Interviewer: The target is a probable molybdenum cofactor guanylyltransferase from Acidobacteriota, possibly just one domain of it: MDIAPVDIAGFILVGGRSSRMGRDKARLPASGGCLATRAAEAAANVCGSVNLVGEPLLYGNLGYPVIPDEIGGCGPLAGITAALAVSKAPWNLILACDMPEAGEDFLKRLLEQVSGAGGADAVIPAGPSGQLEPLCAVYHRRCLPVFRIALDRGTRRIAEALKDVNTVIWTVADARPFQNVNTPEEWRAYAAK

The starting design is a 63-residue minibinder: MIRVKPSEERMLALFKAVFGDKSKEEVKELFEEVKEDAKRRGLVNLGPIQYLSRMQVLNEKKK

Here is the predicted structure of the unmutated complex.
Amino acid sequence: MDIAPVDIAGFILVGGRSSRMGRDKARLPASGGCLATRAAEAAANVCGSVNLVGEPLLYGNLGYPVIPDEIGGCGPLAGITAALAVSKAPWNLILACDMPEAGEDFLKRLLEQVSGAGGADAVIPAGPSGQLEPLCAVYHRRCLPVFRIALDRGTRRIAEALKDVNTVIWTVADARPFQNVNTPEEWRAYAAK
Amino acid sequence: MIRVKPSEERMLALFKAVFGDKSKEEVKELFEEVKEDAKRRGLVNLGPIQYLSRMQVLNEKKK
Repeated sequence: MDIAPVDIAGFILVGGRSSRMGRDKARLPASGGCLATRAAEAAANVCGSVNLVGEPLLYGNLGYPVIPDEIGGCGPLAGITAALAVSKAPWNLILACDMPEAGEDFLKRLLEQVSGAGGADAVIPAGPSGQLEPLCAVYHRRCLPVFRIALDRGTRRIAEALKDVNTVIWTVADARPFQNVNTPEEWRAYAAK
Repeated sequence: MIRVKPSEERMLALFKAVFGDKSKEEVKELFEEVKEDAKRRGLVNLGPIQYLSRMQVLNEKKK
């Protein structure tokens, strides 16, 4: 039995203070408004709630609640930890906004893997190269105390923090969902297709 | 689908961070006791978070 959408909370990582340095990819124009709202709309179709994780002064006007990235103030592990700290759902979708091909259909497939993940604390896709995609992944809220310990000890890399929890790796044949957009030029080239 | 678990050595390091007032030997004793109890109950596939929770309960009972 698949997990019902109401039991899953979605969190879109849109950045923090560093995104104010003139490279704000979350606001690059896209269908549905911008990359951030495109990702939030995809997540909203498969989750019972959706929040953005980032600076409320920068992203508070996009139509979604914003969770401040207060813990650490930088780095994606701190963003995931902030999301888990406020979530009331057992399982939590974490999605970076710079993966425009990680749309609704792919997210449904990812969430379907949670049903077979009994005992796991995280469900992480891996592309054909074996590279883990922890910013397009599902975390049980019980990871929270472990990730807090990791942050307190100076860990900033998600892959390192994951070594302290039970992980299910879902190998996918198609790396297209994980394609990043890092610059406005890359996004314009991608969107022109 | 591939399942990856921390090693016992890595789990003990995590547990030592939580039980900072205990020696490594005391933490290991708590962990071993929880492992034996889980075995008696037929509990399988426990992860570090479940072990830690059970260790905290056991530690409170010993007070």

Where does it sit?

Designer: All the structures and binding effects here are computed, not measured. The binder's first strand pairs with the target strand carrying T167 and I169. Its first helix lies against target helices at I149, E160, K163 and D164, and the start of its third helix meets target D121, R142, V146 and V165. Each trial mutates the best design so far, called the template.

Interviewer: What do V4I and K5P do together?

Designer: They are predicted to weaken binding. Binder V4 pairs its backbone with target T167 and rests against I169, while K5, in the following loop, grazes target N166. The variant cannot be placed reliably, so its contacts are unknown. Proline may distort the end of the strand, but this trial doesn't separate the mutations.

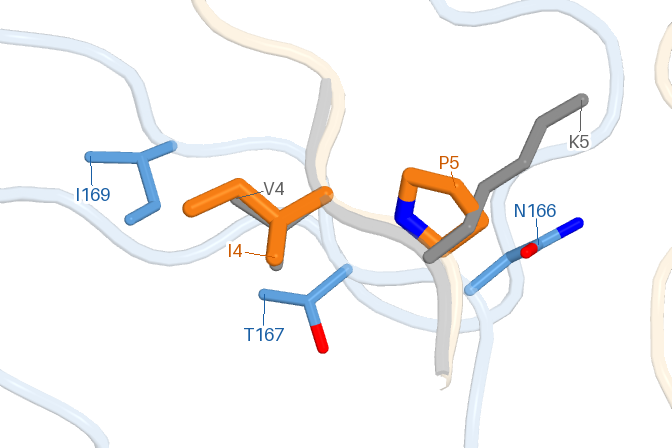
V4I and K5P beside target N166, T167 and I169, with old side chains gray, new ones orange and target residues blue. The close-ups each come from a single predicted structure, whose polar contacts are dashed; the text follows the consensus of the predictions, so the two can differ.

Interviewer: How about R10H, in the first helix?

Designer: Predicted binding is far weaker. Binder R10 forms salt bridges with target E160 and D164, hydrogen-bonds to the E160 backbone and lies against K163. The variant has no dependable pose, but histidine is shorter and mostly neutral, so it probably serves this acidic patch poorly.

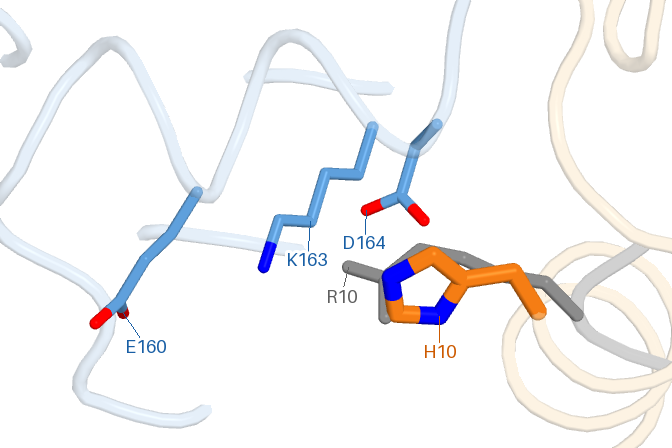
R10H with target E160, K163 and D164.

Interviewer: And V4E?

Designer: That is a poorer predicted binder, and its placement is uncertain. Valine favors strands and offers target I169 a nonpolar neighbor. Glutamate puts a charge there, which plausibly suits both that contact and the pairing with T167 less well.

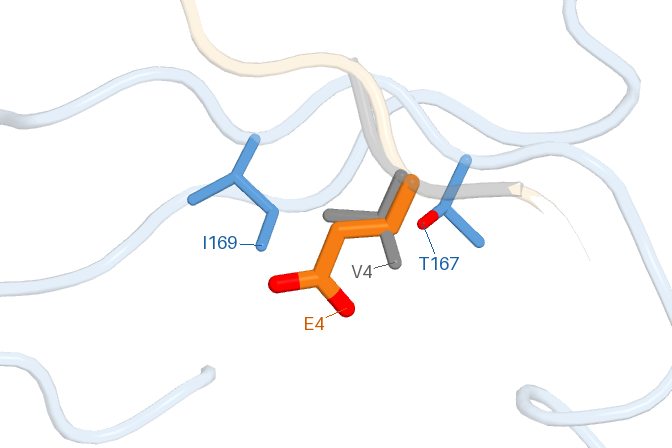
V4E with target T167 and I169.

Interviewer: What happens with R3Y and R10N?

Designer: The variant is predicted to bind far more weakly. In the template's strand, R3 hydrogen-bonds to the backbone of target G116 and G118 and leans on V168. No trustworthy pose shows what the replacements do. Asparagine cannot form the salt bridges of R10, though either mutation could contribute.

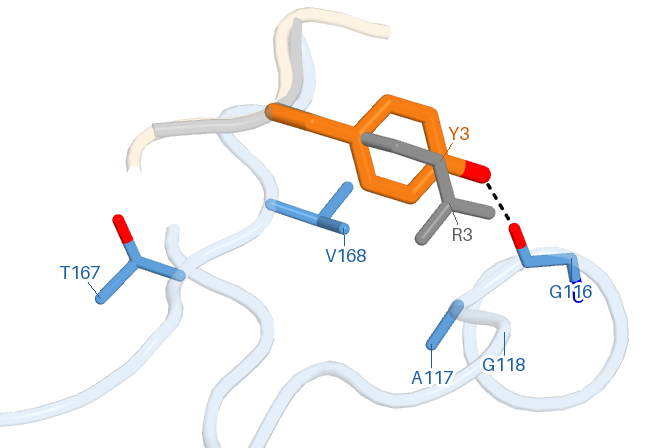
R3Y with target G116, A117, G118, T167 and V168.

Interviewer: What about V4I with Q50E?

Designer: Predicted binding is about the same, so the template stays. Isoleucine preserves valine's backbone pairing with target T167 and its contact with I169. In the third helix, binder Q50 only brushes target G119, D121 and R142, and glutamate finds no lasting partner. A hydrogen bond appears between the backbone of binder A13 and target R153, without evident net benefit.

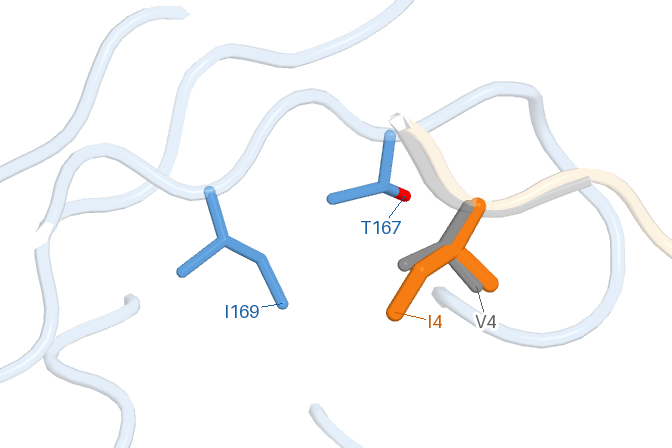
V4I with target T167 and I169.

Interviewer: How does G47N fare, in the loop before the third helix?

Designer: It leaves predicted binding essentially unchanged and isn't kept. Glycine skims target N166, whereas asparagine lies against D121 and hydrogen-bonds to it. However, binder P48 loses contact with target V165, and binder R3 trades the backbone of target G118 for that of A117. The gains and losses may cancel.

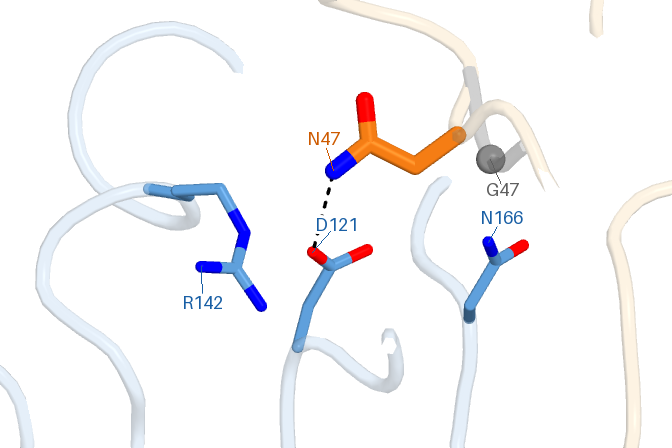
G47N with target D121, R142 and N166.

Interviewer: And A17Y, in the first helix?

Designer: This mutation is predicted to strengthen binding, and it enters the template. Alanine scarcely reaches target I149 and R153. Tyrosine settles against both and hydrogen-bonds to D152, while binder R3 gains a bond to the backbone of target A117. The likely benefit is a ring that covers unused nonpolar surface, tipped by a hydroxyl suited to the nearby carboxylate.

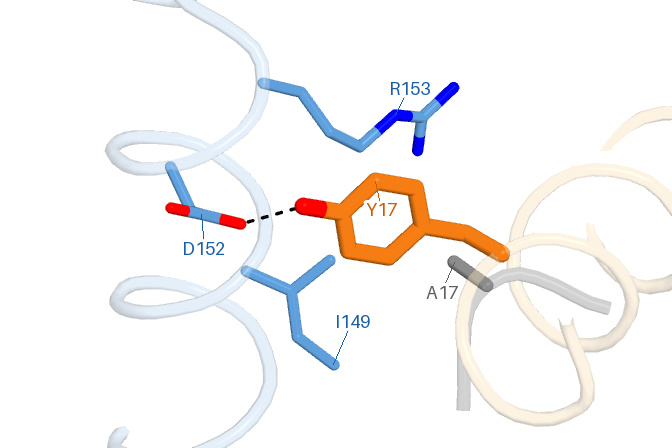
A17Y with target I149, D152 and R153.

Interviewer: What comes of M1W with P48N?

Designer: The result is expected to be a weaker binder. At the binder's tip, M1 touches target Q113, G116 and V168. Tryptophan keeps these, adds A117 and W170, and hydrogen-bonds to Q113. In the third helix, P48 rests on target V165, while asparagine bonds to the D164 backbone instead. Binder R3 also loses its bond to target A117. Losing proline's rigidity and nonpolar contact may outweigh the additions, but neither mutation is isolated.

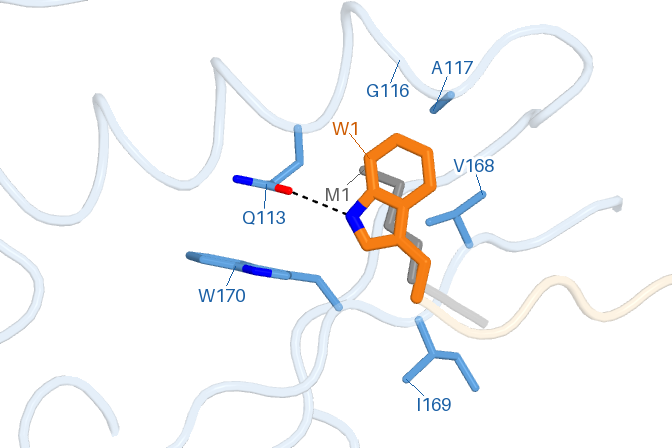
M1W with target Q113, G116, A117, V168, I169 and W170.

Interviewer: And P48Y by itself?

Designer: It is predicted to weaken binding. Tyrosine lies against target V146 instead of V165. Binder L14 gains contact with target D164, but binder P6 loses target K163 and binder I49 loses target D121. Both replacements of P48 give up V165, suggesting that the compact proline fits there and helps seat the helix.

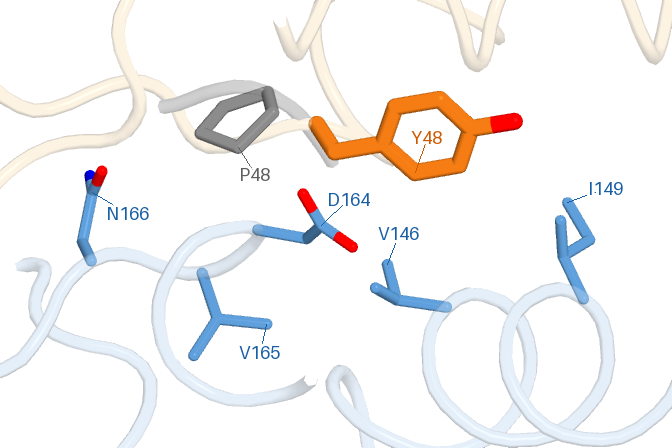
P48Y with target V146, I149, D164, V165 and N166.

Interviewer: What do M1S and R3G do?

Designer: Predicted binding is weaker. Serine gives up methionine's close contacts and merely skirts target V168, I169 and W170. Glycine loses arginine's hydrogen bonds to the backbone of target G116 and A117, and hardly reaches T167 and V168. It may also loosen the strand, though the loss can't be apportioned between the two.

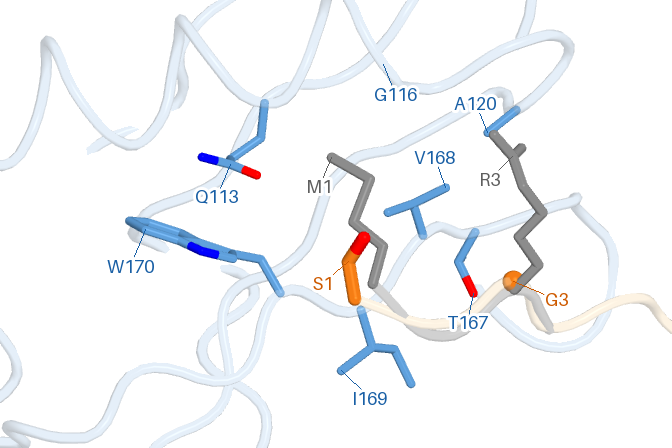
R3G and M1S with target Q113, G116, T167, V168, I169 and W170.

Interviewer: How about K5V with R10N?

Designer: That is a far poorer predicted binder. Valine, like lysine, only grazes target N166. Asparagine loses the salt bridges to target E160 and D164, retaining just faint contact with K163 and D164. Since contacts at position 5 hardly change, R10N is the likelier cause.

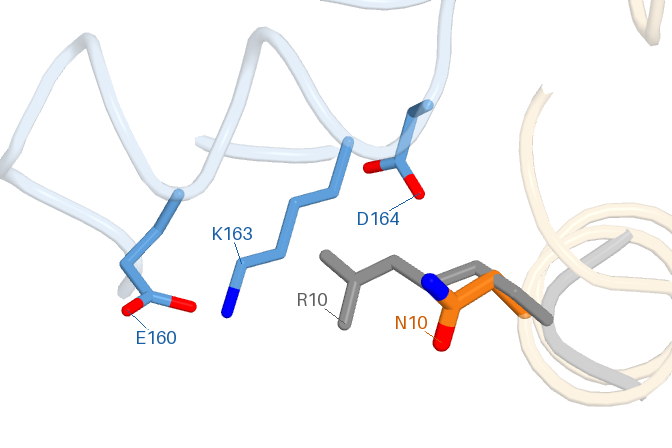
R10N with target E160, K163 and D164.

Interviewer: What does G47S do?

Designer: The variant is predicted to bind more tightly and becomes the template. Glycine brushes target N166, and serine adds only light contact with D121 and R142. Binder I49 gains target P145 and loses D121, while binder R3 loses its bond to target A117. These contacts don't clearly explain the gain. Serine may steady the loop while fitting more easily than the larger asparagine.

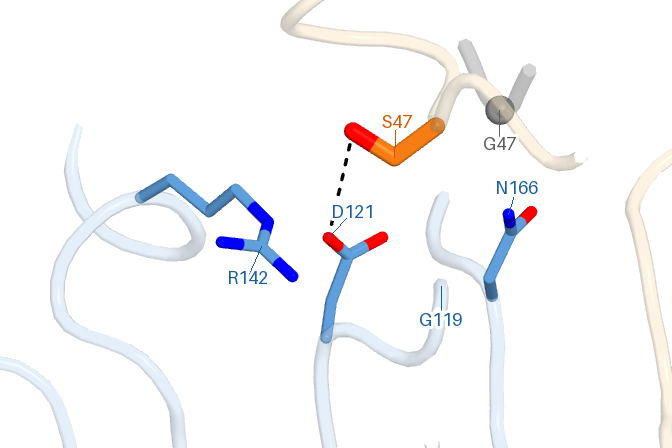
G47S with target G119, D121, R142 and N166.

Interviewer: And I2E together with I49S?

Designer: Predicted binding is stronger, so both are carried forward. Glutamate keeps the backbone pairing that I2 makes with target I169. In the third helix, I49 rests against target R142, P145 and V146, and serine replaces this with a hydrogen bond to the R142 backbone. Along the strand, binder R3 trades target G118 for A117, the V4 backbone bonds further to target T167, and K5 closes on target N166. A smaller residue at 49 may let the binder settle better, but neither mutation can take sole credit.

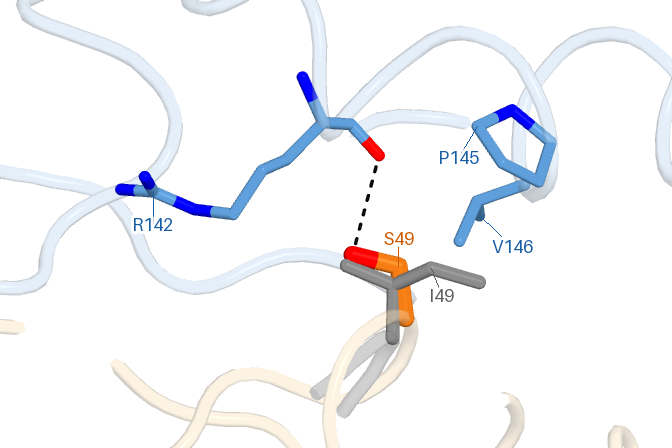
I49S with target R142, P145 and V146.

Interviewer: What about R10L?

Designer: It is predicted to weaken binding greatly. In this template, R10 forms salt bridges with target E160 and D164 and bonds to the backbones of E160 and K163. The variant's position is unresolved, but leucine's side chain can make none of those interactions, which probably explains the drop.

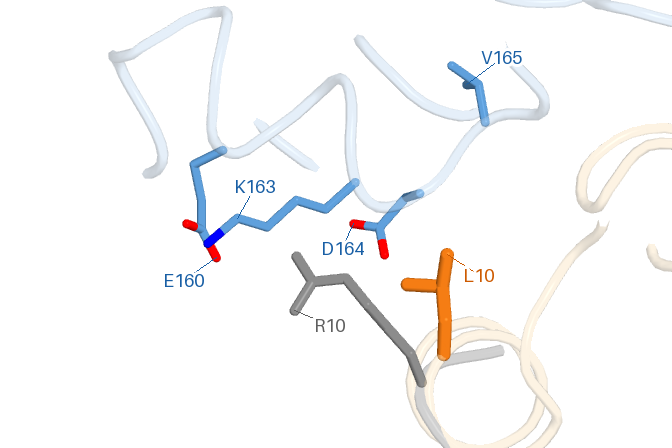
R10L, laid onto the earlier design's pose, with target E160, K163, D164 and V165.

Interviewer: How does V4I do alone?

Designer: Predicted binding holds about level, and valine stays. Isoleucine keeps the pairing with target T167 and the contact with I169. The additional bond to T167 goes, while binder R3 regains target G118. Either branched nonpolar residue seems to fit, which points to K5P as the trouble in the first trial, although the template differs.

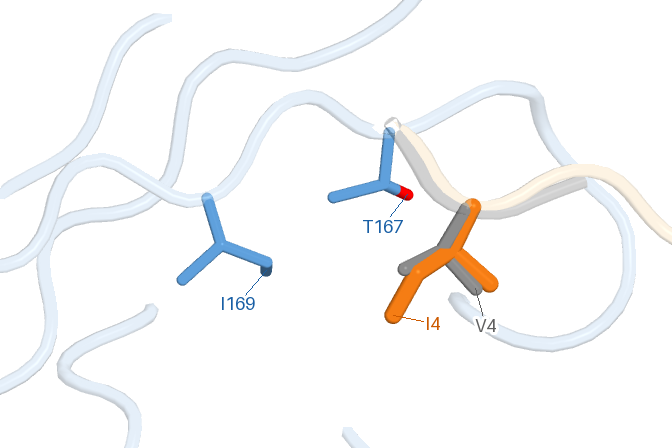
V4I beside target T167 and I169.

Interviewer: And R10S?

Designer: This variant is predicted to bind more weakly. Serine hydrogen-bonds to target D164 but loses arginine's salt bridges and its bonds to the target backbone. Binder R3 shifts from target A117 to G118, and binder V4 loses its additional bond to T167. The bond to D164 may be why the penalty is milder than with other replacements of R10.

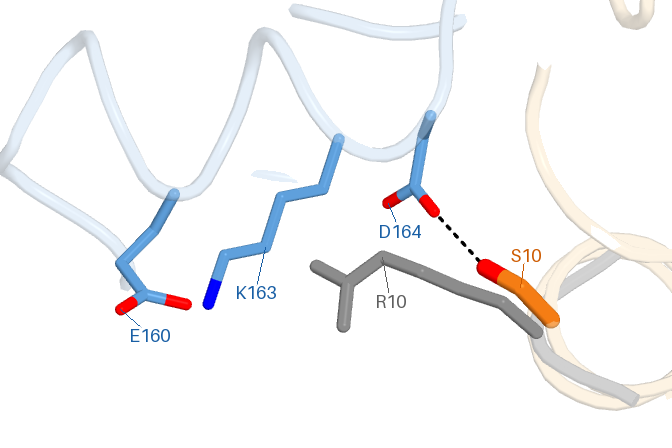
R10S with target E160, K163 and D164.

Interviewer: What about R3I with Y17H?

Designer: Predicted binding is much the same, so neither is kept. Isoleucine leaves arginine's target partners G116, A117 and V168 for G119 and N166. Histidine keeps tyrosine's contact with target I149 and R153 but loses the bond to D152. Binder L14 gains target V146, and the backbone of binder N45 bonds to target N166. Meanwhile, binder E2 loses its strand pairing, V4 its additional bond, and K5 its contact with N166. These shifts may offset each other, so neither R3 nor the bond to D152 looks indispensable.

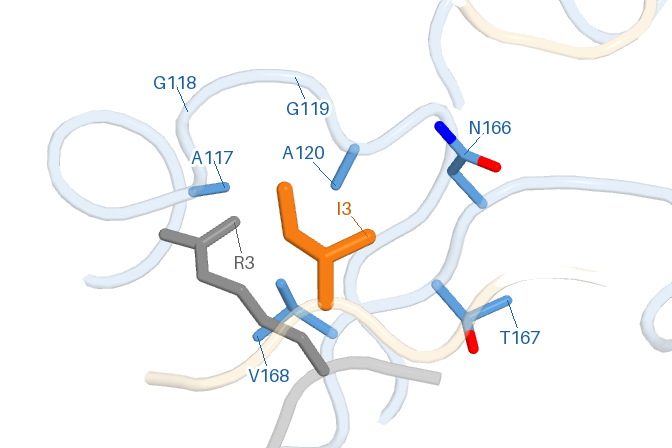
R3I with target A117, G118, G119, N166, T167 and V168.

Interviewer: Which design is best overall?

Designer: The one carrying I2E, A17Y, G47S and I49S: MERVKPSEERMLALFKYVFGDKSKEEVKELFEEVKEDAKRRGLVNLSPSQYLSRMQVLNEKKK

It is predicted to bind far more tightly than the start, and its interface is modelled with confidence. In that model, binder S47 hydrogen-bonds to target D121, the L46 backbone bonds to target N166, and binder V18 and Q50 rest against target I149 and R142, respectively.

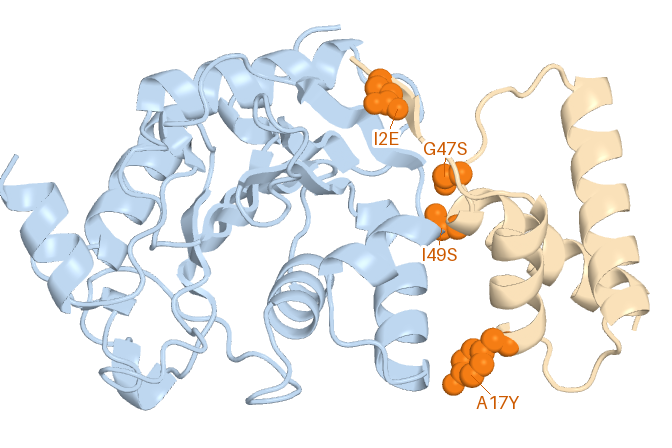
The final complex, with the target pale blue, the binder pale orange and side chains that differ from the start as orange spheres.

Interviewer: So what does this target want from a binder?

Designer: Above all, the predictions favor arginine at binder position 10, long and positive enough to engage target E160 and D164. They favor a strand paired with target T167 and I169, with valine or isoleucine at position 4, and an aromatic ring at 17 against target I149 and R153. Around the third helix, they prefer serine at 47 and proline at 48, next to target V165. Serine at 49 and glutamate at 2 are supported only as a pair.

They argue against replacing R10 or P48 and against glutamate at 4. Less certainly, they disfavor proline at 5 and stripping the side chains from positions 1 and 3 together. An added hydrogen bond or a bulkier side chain is no assurance of stronger predicted binding when contacts elsewhere are lost.